Student: The target is a CdiI immunity protein domain-containing protein from Thalassospira: MAGGEMMVPDWPGRIVGDEGHDRIAACLVLDIQNAPEWAQIVLDRVDAIINGSEDHWEMAMNAYILKMDAAICEIAPAYEEQDEEIVWVPSLEFRAALVAWIEQIDQSTG

The starting antibody Fv, with heavy (HC) and light (LC) chains each numbered sequentially, is: VH: QVQLQESGPGLVKPSQTLSLTCSFSGFSFNILGSASGWIRQPSGKGLEWLAHINYLNYVAYNPSLKSRLTISKDTSKNQVSLKITSVTAADTAVYFCAHNLQYQSLSQYWGQGTLVTVSS VL: DIQMTQSTSSLSASVGDRVTITCRASQSIVYNLNWYQQKPGKAVKLLIYYADRLQSGVPSRFSGSGSGTDYTLTISSLQQEDFATYFCQQNSNFHPTFGQGTKLEIK

In silico complex, binder last:
Amino acid sequence: MAGGEMMVPDWPGRIVGDEGHDRIAACLVLDIQNAPEWAQIVLDRVDAIINGSEDHWEMAMNAYILKMDAAICEIAPAYEEQDEEIVWVPSLEFRAALVAWIEQIDQSTG
Amino acid sequence: QVQLQESGPGLVKPSQTLSLTCSFSGFSFNILGSASGWIRQPSGKGLEWLAHINYLNYVAYNPSLKSRLTISKDTSKNQVSLKITSVTAADTAVYFCAHNLQYQSLSQYWGQGTLVTVSS
Amino acid sequence: DIQMTQSTSSLSASVGDRVTITCRASQSIVYNLNWYQQKPGKAVKLLIYYADRLQSGVPSRFSGSGSGTDYTLTISSLQQEDFATYFCQQNSNFHPTFGQGTKLEIK
């Protein structure tokens, strides 16, 4: 990230201070970052879950582990000594945030 | 180009502490979301994960070896280090460092490895 | 910990053959499975990540498949440079583990 600026996740309906939304935002910043190809791979998996071609999905990343079915996305710390609680958010909320993040990545490189 | 290079003692006596260093070049070392780690391979055997340290300095160790392992990093030197205490002949192996820039805990970049022999 | 088993330790094949290497996890890992190639004197190379995604720069003759506990690496038409040892590795939790490796040798 040249210039030292960290993009702040922003999506329709985000409430800063909401535990679930803040955890989604942390996952986007810390684990997805400015990696458009990786962000799209994650979105493809989320879409497969939501459209029913897969019944569950999980992925371990460097800060968080995602576990997802069509209704609920679980975001857990990836390290046992990481002092954070597991958070559950609607899968559609995670998807909305991820879609917006991909747009933010595209605009920041354009 | 991303490059990783291991440095180690080559030969260590039993009961001593084995110290390894991995030096990074070709990228900004402390990138958000990244992780670095160590994997070893005894002669003619498979790969064994030892430890990872992430950009937040959280560490994970192979549970079977945890009591003997310490991983650390020095961002000013672009280095990640591993110590293994109380070594035995079973610790003879090629030691690899590895790093990832993708946020999925995989070993995307590897060094070429350094042989460490524990000789009684 | 999740154990990864590659039941075949050594496999002989000829240039041009279709080769399949298998890997089984002790519990479901839900596509969190990567494949690596190791050659003597060279750095280990990531081939396939997330069960079926081809890493950049890897020839399209390599492919991955599988789900749950059972995963495969396929080389559709073996080339001379493909003689190597292949490892699977799971990354579904805090403690990644590797299969024991499958050495692919010239028949």

Tutor: Every structure and binding effect we discuss is a computed prediction, not a measurement.

Student: The first round is LC V30->I / LC Y49->I. The valine rests against target W57 and E58, the tyrosine against target W38 and I41. Should we consider this a downgrade from the start?

Tutor: No, it is predicted to be a lateral move, so the start remains the running best. LC I30 meets target H56 and W57, while LC I49 keeps the tyrosine's partners. Isoleucine apparently supplies comparable nonpolar surface.

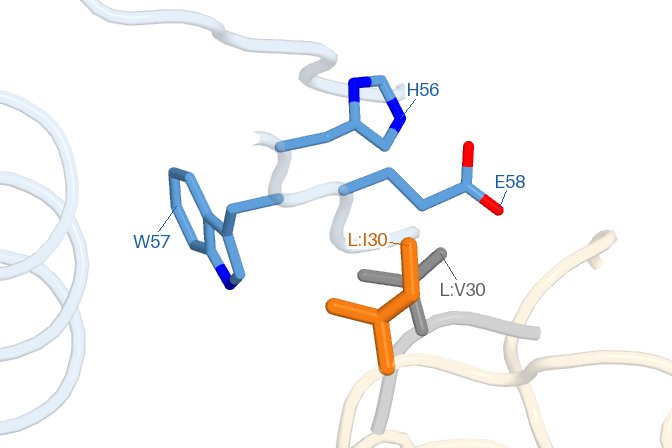
LC V30->I beside target H56, W57 and E58, with the old side chain gray, the new one orange and target residues blue. Throughout, dashed lines are the polar contacts of just the one model drawn; a bond that most other predictions lack is treated as absent in the text.

Student: HC Y55 touches target L30, and HC V59 grazes target Y79 and E81. Does HC Y55->F / HC V59->K weaken or strengthen binding?

Tutor: It strengthens predicted binding, and both edits carry forward. HC F55 contacts target L30, N62 and A63, and HC K59 makes a backbone hydrogen bond to target E81. Shedding the hydroxyl may help the ring settle, and lysine may suit that acidic loop, but neither edit is isolated.

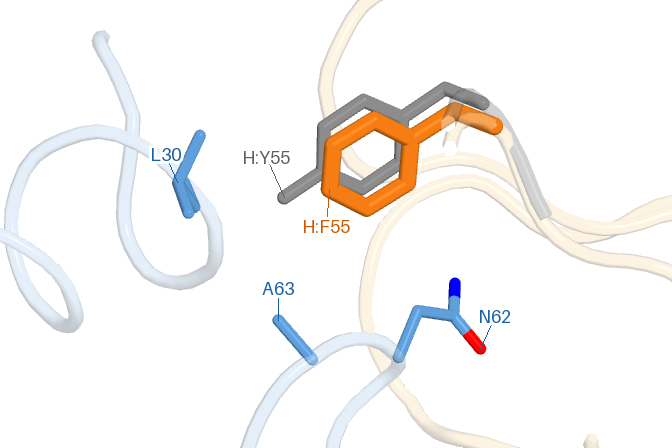
HC Y55->F with target L30, N62 and A63.

Student: HC Y58 lies against target Y79, E81 and Q82. Would HC Y58->H make binding worse or better?

Tutor: Neither, by prediction, so tyrosine stays. Histidine reaches the same residues, suggesting that a smaller ring can cover this loop.

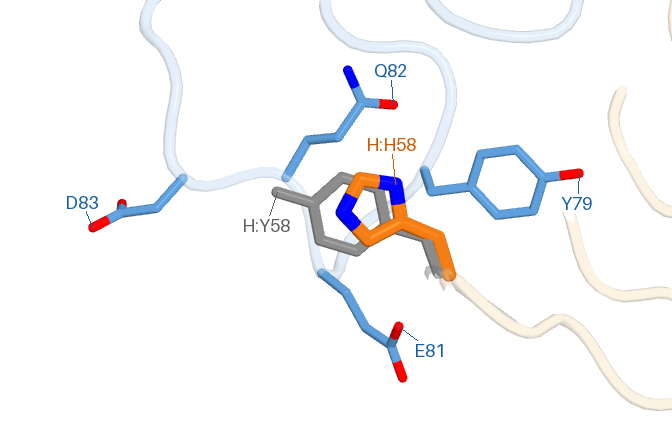
HC Y58->H near target Y79, E81 and Q82.

Student: HC Y103 contacts target W38 and M59. HC Q104 touches target A60 and M61, bonding backbone to backbone with the alanine. Is HC Y103->P / HC Q104->Y predicted to be the better binder?

Tutor: No, predicted worse, and it is dropped. Both new residues touch target W38, and the proline also meets target D31, but the bond to target A60 disappears. Proline's restricted backbone may distort CDR-H3, though either edit could contribute.

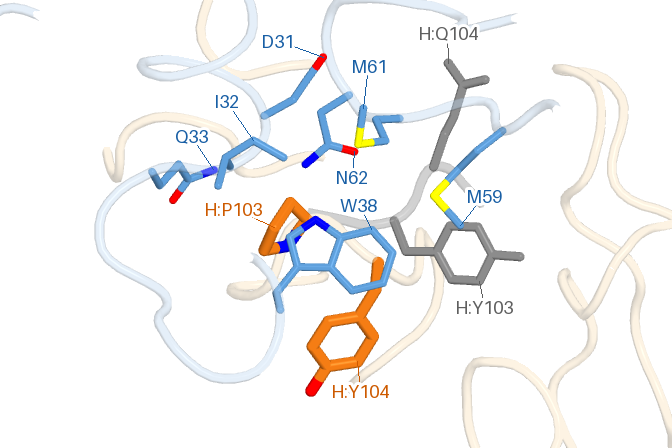
HC Y103->P / HC Q104->Y around target D31, W38, M59 and M61.

Student: HC Q102 touches target Q33 and W38 and pairs with the backbone of target N62. LC R53 meets target I41 and forms a salt bridge with target D44. Does HC Q102->N / LC R53->Y push affinity up or down?

Tutor: Neither direction in the predictions, so neither is kept. HC N102 retains target W38 and LC Y53 retains target I41. Those polar links vanish, perhaps offset by a new hydrogen bond from LC Y50 to the target's E58 backbone.

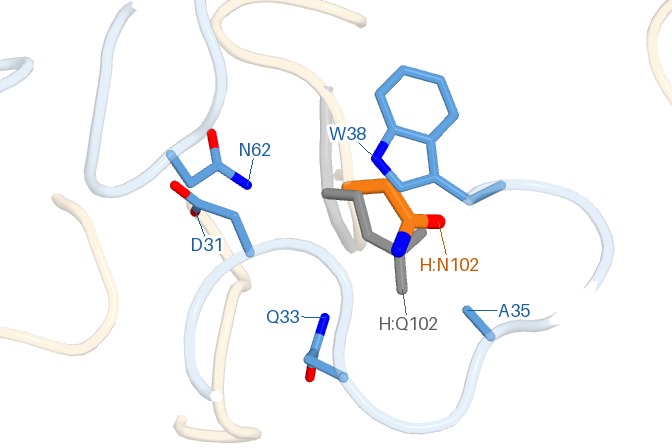
HC Q102->N with target Q33, W38 and N62.

Student: LC V30 currently leans on target W57. Is the LC V30->S version a better binder than the running best?

Tutor: Yes, it is predicted better and becomes the running best. Serine touches target W57 and E58 and hydrogen-bonds to the latter's backbone. A small polar side chain probably suits this strand, offering a bond valine's cannot. Salt bridges also appear from HC K59 to target E81 and HC K66 to target E80.

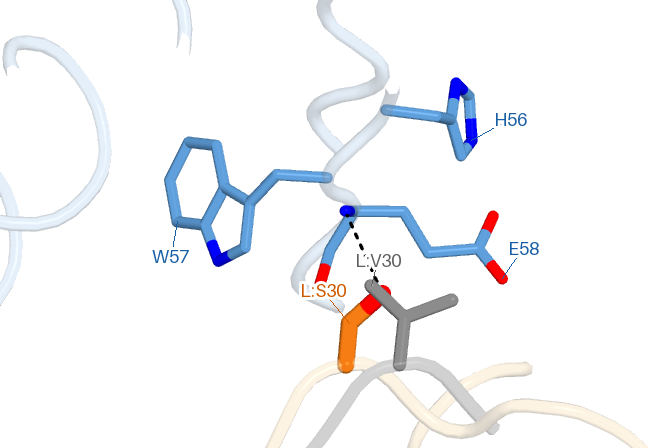
LC V30->S beside target H56, W57 and E58.

Student: HC G33 makes a backbone hydrogen bond to target N62, and LC F94 covers target A60, A78 and Y79. Is HC G33->E / LC F94->V a downgrade?

Tutor: No, a predicted upgrade, and both edits are kept. HC E33 only brushes target Q33, while LC V94 holds target A78 and Y79. HC F55 gains contact with target N62, and HC L56 and HC Y58 with target A63. The benefit may come from CDR-H2 settling differently, with neither edit individually credited.

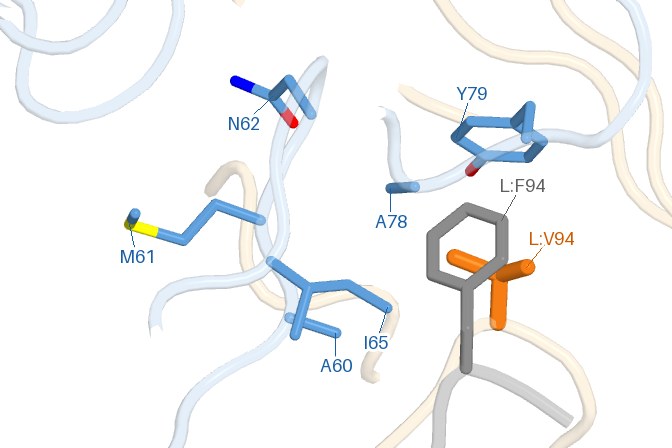
LC F94->V near target A60, A78 and Y79.

Student: HC Y58 now touches target A63, Y79, E81 and Q82, and LC S30 bonds to the target's E58 backbone. Does HC Y58->W / LC S30->P weaken or strengthen binding?

Tutor: It weakens modelled binding and is set aside. Both positions keep their neighbours, but proline cannot donate serine's hydrogen bond. That is a plausible cost, although tryptophan's bulk may also matter.

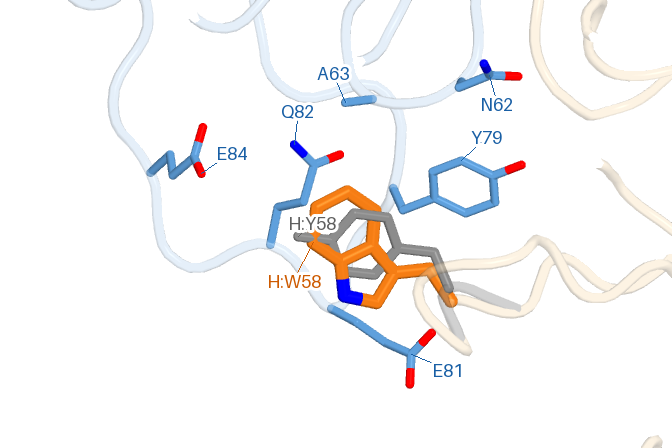
HC Y58->W among target A63, Y79, E81 and Q82.

Student: LC Y50 spans target W38, I41, R45 and M59 and hydrogen-bonds to target W57, which LC S30 also touches. Would LC S30->K / LC Y50->M make binding worse or better?

Tutor: Worse, as computed, so the running best stands. LC K30 touches target H56 and E58 without serine's bond. LC M50 keeps much of the packing and makes a backbone bond to target R45, but loses the bond to target W57. Either missing hydroxyl could explain the decline.

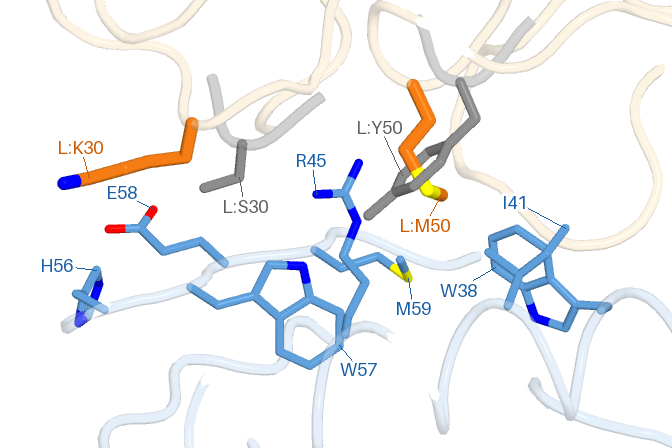
LC S30->K / LC Y50->M with target W38, R45, W57 and E58.

Student: HC F55 sits against target N62, and HC Q104 against target W38. Is HC F55->Q / HC Q104->L predicted to bind better?

Tutor: No, predicted far worse, and it is discarded. HC Q55 bonds to the target's L30 backbone, while HC L104 bonds to the target's A60 backbone and touches target M61 and Y79. However, HC H52 loses its hold on target Y79. That disruption, or losing the phenyl ring, may outweigh the new bonds.

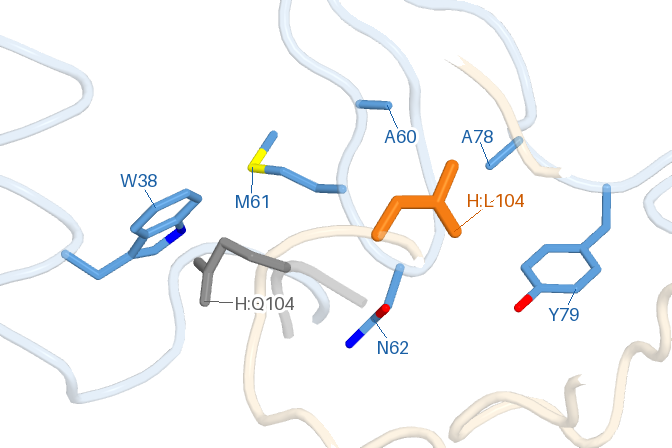
HC Q104->L near target W38, A60, M61 and Y79.

Student: HC N54 hydrogen-bonds to the backbone of target N62. In your view, does HC N54->M move affinity up or down?

Tutor: Expected affinity stays level, and asparagine remains. Methionine lies against target N62 and Y79, apparently trading a hydrogen bond for packing of similar value.

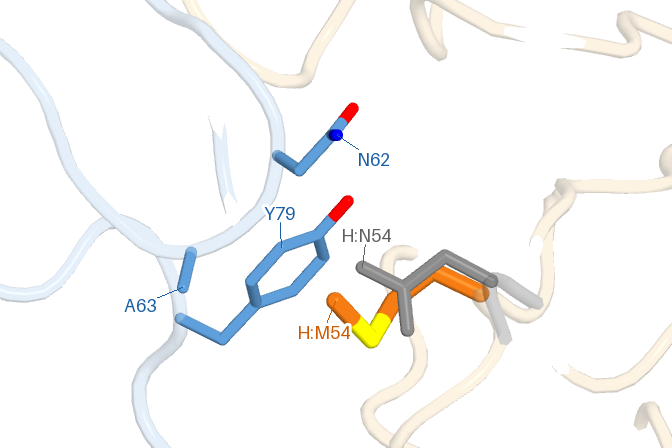
HC N54->M with target N62, A63 and Y79.

Student: HC Y103 nestles among target D31, W38, M61 and N62. Does HC Y103->A give a better binder than the running best?

Tutor: No, they are predicted to be on par, so tyrosine stays. Alanine has no consistent contact with the target. The contacts don't explain why losing so much costs so little.

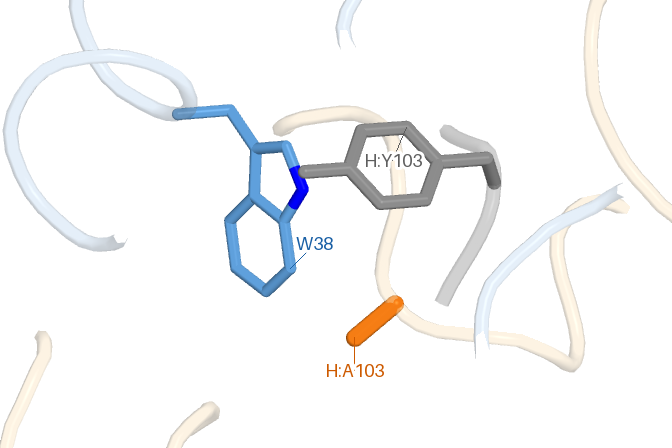
HC Y103->A beside target W38, with the old binder laid onto the new pose.

Student: HC E33 skims target Q33, while LC Y31 both touches and hydrogen-bonds to target R45 and E54. Should HC E33->K / LC Y31->G count as a downgrade?

Tutor: Yes, a predicted downgrade, and it is not kept. HC K33 rests on target Q33, but LC G31 has no lasting target contact. Removing tyrosine's ring and hydroxyl is a likely cause, though the charge reversal could contribute.

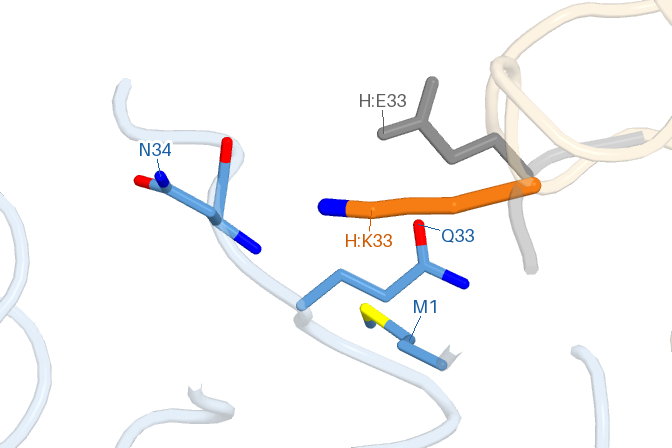
HC E33->K near target M1, Q33 and N34.

Student: HC N57 hardly reaches target E81, and HC Y103 contacts target D31, W38, M61 and N62. Does HC N57->G / HC Y103->F weaken or strengthen binding?

Tutor: Neither; predicted binding is steady, and the running best is unchanged. HC G57 remains marginal, while HC F103 swaps target D31 for M59 and keeps the rest. The hydroxyl seems dispensable, consistent with the alanine result.

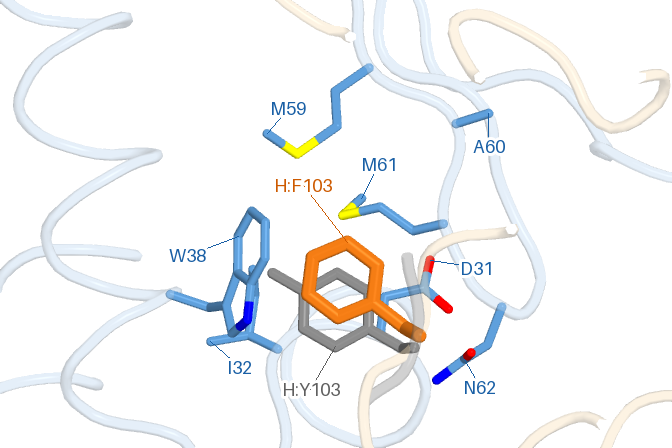
HC Y103->F among target D31, W38, M59, M61 and N62.

Student: LC N32 hydrogen-bonds to the target's E58 backbone, and LC Y50 to target W57. Is LC N32->D / LC Y50->W predicted to be the better binder?

Tutor: No, predicted worse, so both are dropped. LC D32 merely grazes target M59. LC W50 keeps tyrosine's packing without its bond, and LC S30 loses its grip on the strand. Aspartate lacks asparagine's donor group and may be repelled by target E58, though tryptophan could share the blame.

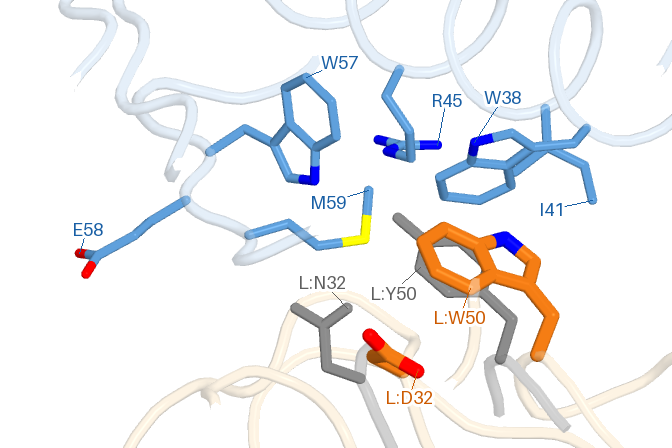
LC N32->D / LC Y50->W with target W38, R45, W57, E58 and M59.

Student: HC E33 lightly touches target Q33, and LC Y31 engages target R45 and E54. Does HC E33->R / LC Y31->Q push affinity up or down?

Tutor: Down, in the predictions, and neither carries forward. HC R33 touches target M6 and Q33, with backbone bonds to target Q33 and N62. LC Q31 keeps only the bond to target R45. Tyrosine again looks valuable, but both its replacements come with a positive charge at HC 33, so the causes stay entangled.

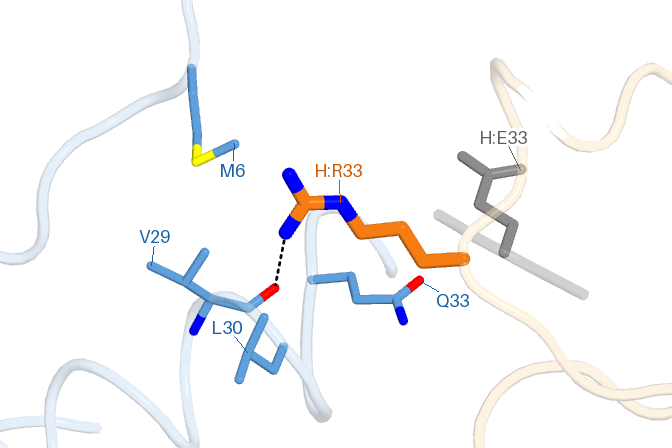
HC E33->R near target M6, L30 and Q33.

Student: HC Q104 contacts target W38, and LC S92 just brushes target A60. Is the HC Q104->F / LC S92->T version better than the running best?

Tutor: No, they are modelled as comparable, so nothing changes. HC F104 spreads across target D31, W38, M61 and N62, and LC T92 meets target E58. Extra packing here seems to add little.

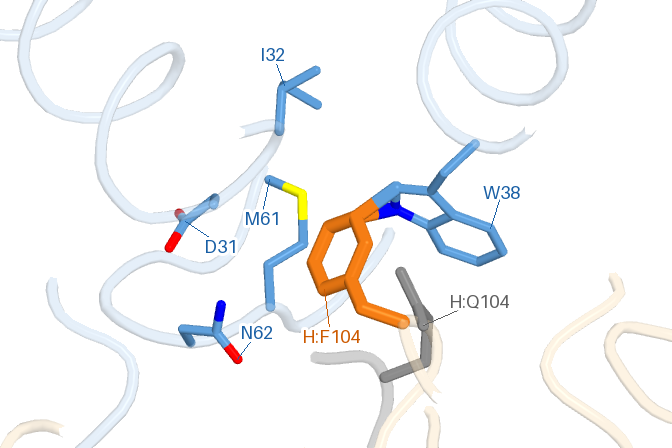
HC Q104->F beside target D31, W38, M61 and N62, with the old binder laid onto the new pose.

Student: HC N30 has no regular target partner, while HC Y103 meets target D31, W38, M61 and N62. Is HC N30->D / HC Y103->Q a downgrade?

Tutor: No, essentially a lateral move by prediction, and it is not adopted. HC D30 also lacks a partner, and HC Q103 touches only target W38. Again, HC 103 appears not to need a ring.

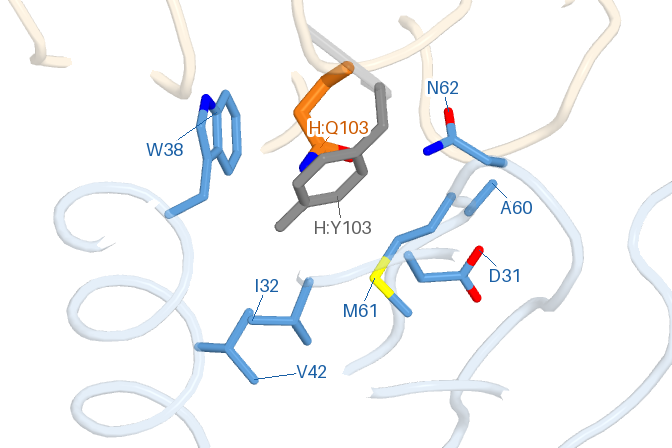
HC Y103->Q with target D31, W38, M61 and N62.

Student: Which design ranks best overall?

Tutor: The one from round seven, combining HC G33->E / HC Y55->F / HC V59->K / LC V30->S / LC F94->V. It is predicted to bind far better than the start, with a confidently modelled interface. Its sequence is: VH: QVQLQESGPGLVKPSQTLSLTCSFSGFSFNILESASGWIRQPSGKGLEWLAHINFLNYKAYNPSLKSRLTISKDTSKNQVSLKITSVTAADTAVYFCAHNLQYQSLSQYWGQGTLVTVSS VL: DIQMTQSTSSLSASVGDRVTITCRASQSISYNLNWYQQKPGKAVKLLIYYADRLQSGVPSRFSGSGSGTDYTLTISSLQQEDFATYFCQQNSNVHPTFGQGTKLEIK

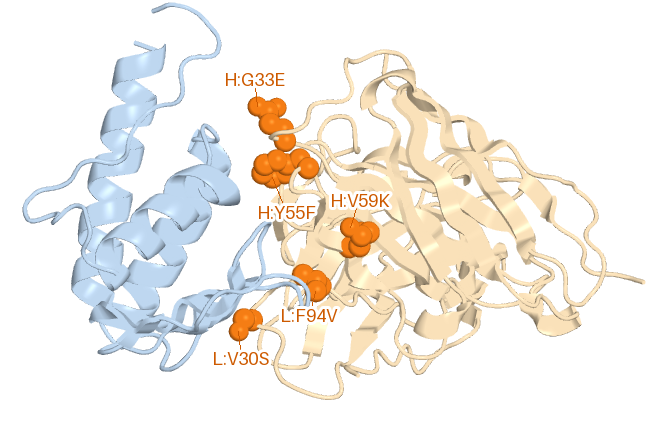
The whole final complex, with the target pale blue, the binder pale orange and side chains that differ from the start as orange spheres.

Student: What does this target want from a binder?

Tutor: The predictions favor hydrogen-bond donors along the target strand at W57 and E58. Serine at LC 30 has the cleanest evidence, since it improves the design alone. LC N32 and LC Y50 bond to the same strand, while LC Y50 and LC Y31 lay their rings against the helix bearing target R45. Every variant replacing those three fares worse, though always alongside another edit.

Around target N62, A63 and the loop from A78 to Q82, they favor nonpolar and aromatic side chains: HC F55, HC L56, LC V94, and tyrosine or histidine at HC 58. HC H52 bonds to target Y79, while HC K59 and HC K66 complement the acidic target E81 and E80. Much of this rests on paired edits or contacts alone.

By contrast, HC 103 accepts alanine, phenylalanine or glutamine, and HC 54 accepts methionine. With the same caution about paired edits, the predictions favor avoiding proline at HC 103, proline or lysine at LC 30, a positive HC 33 combined with loss of LC Y31, and above all HC F55->Q / HC Q104->L.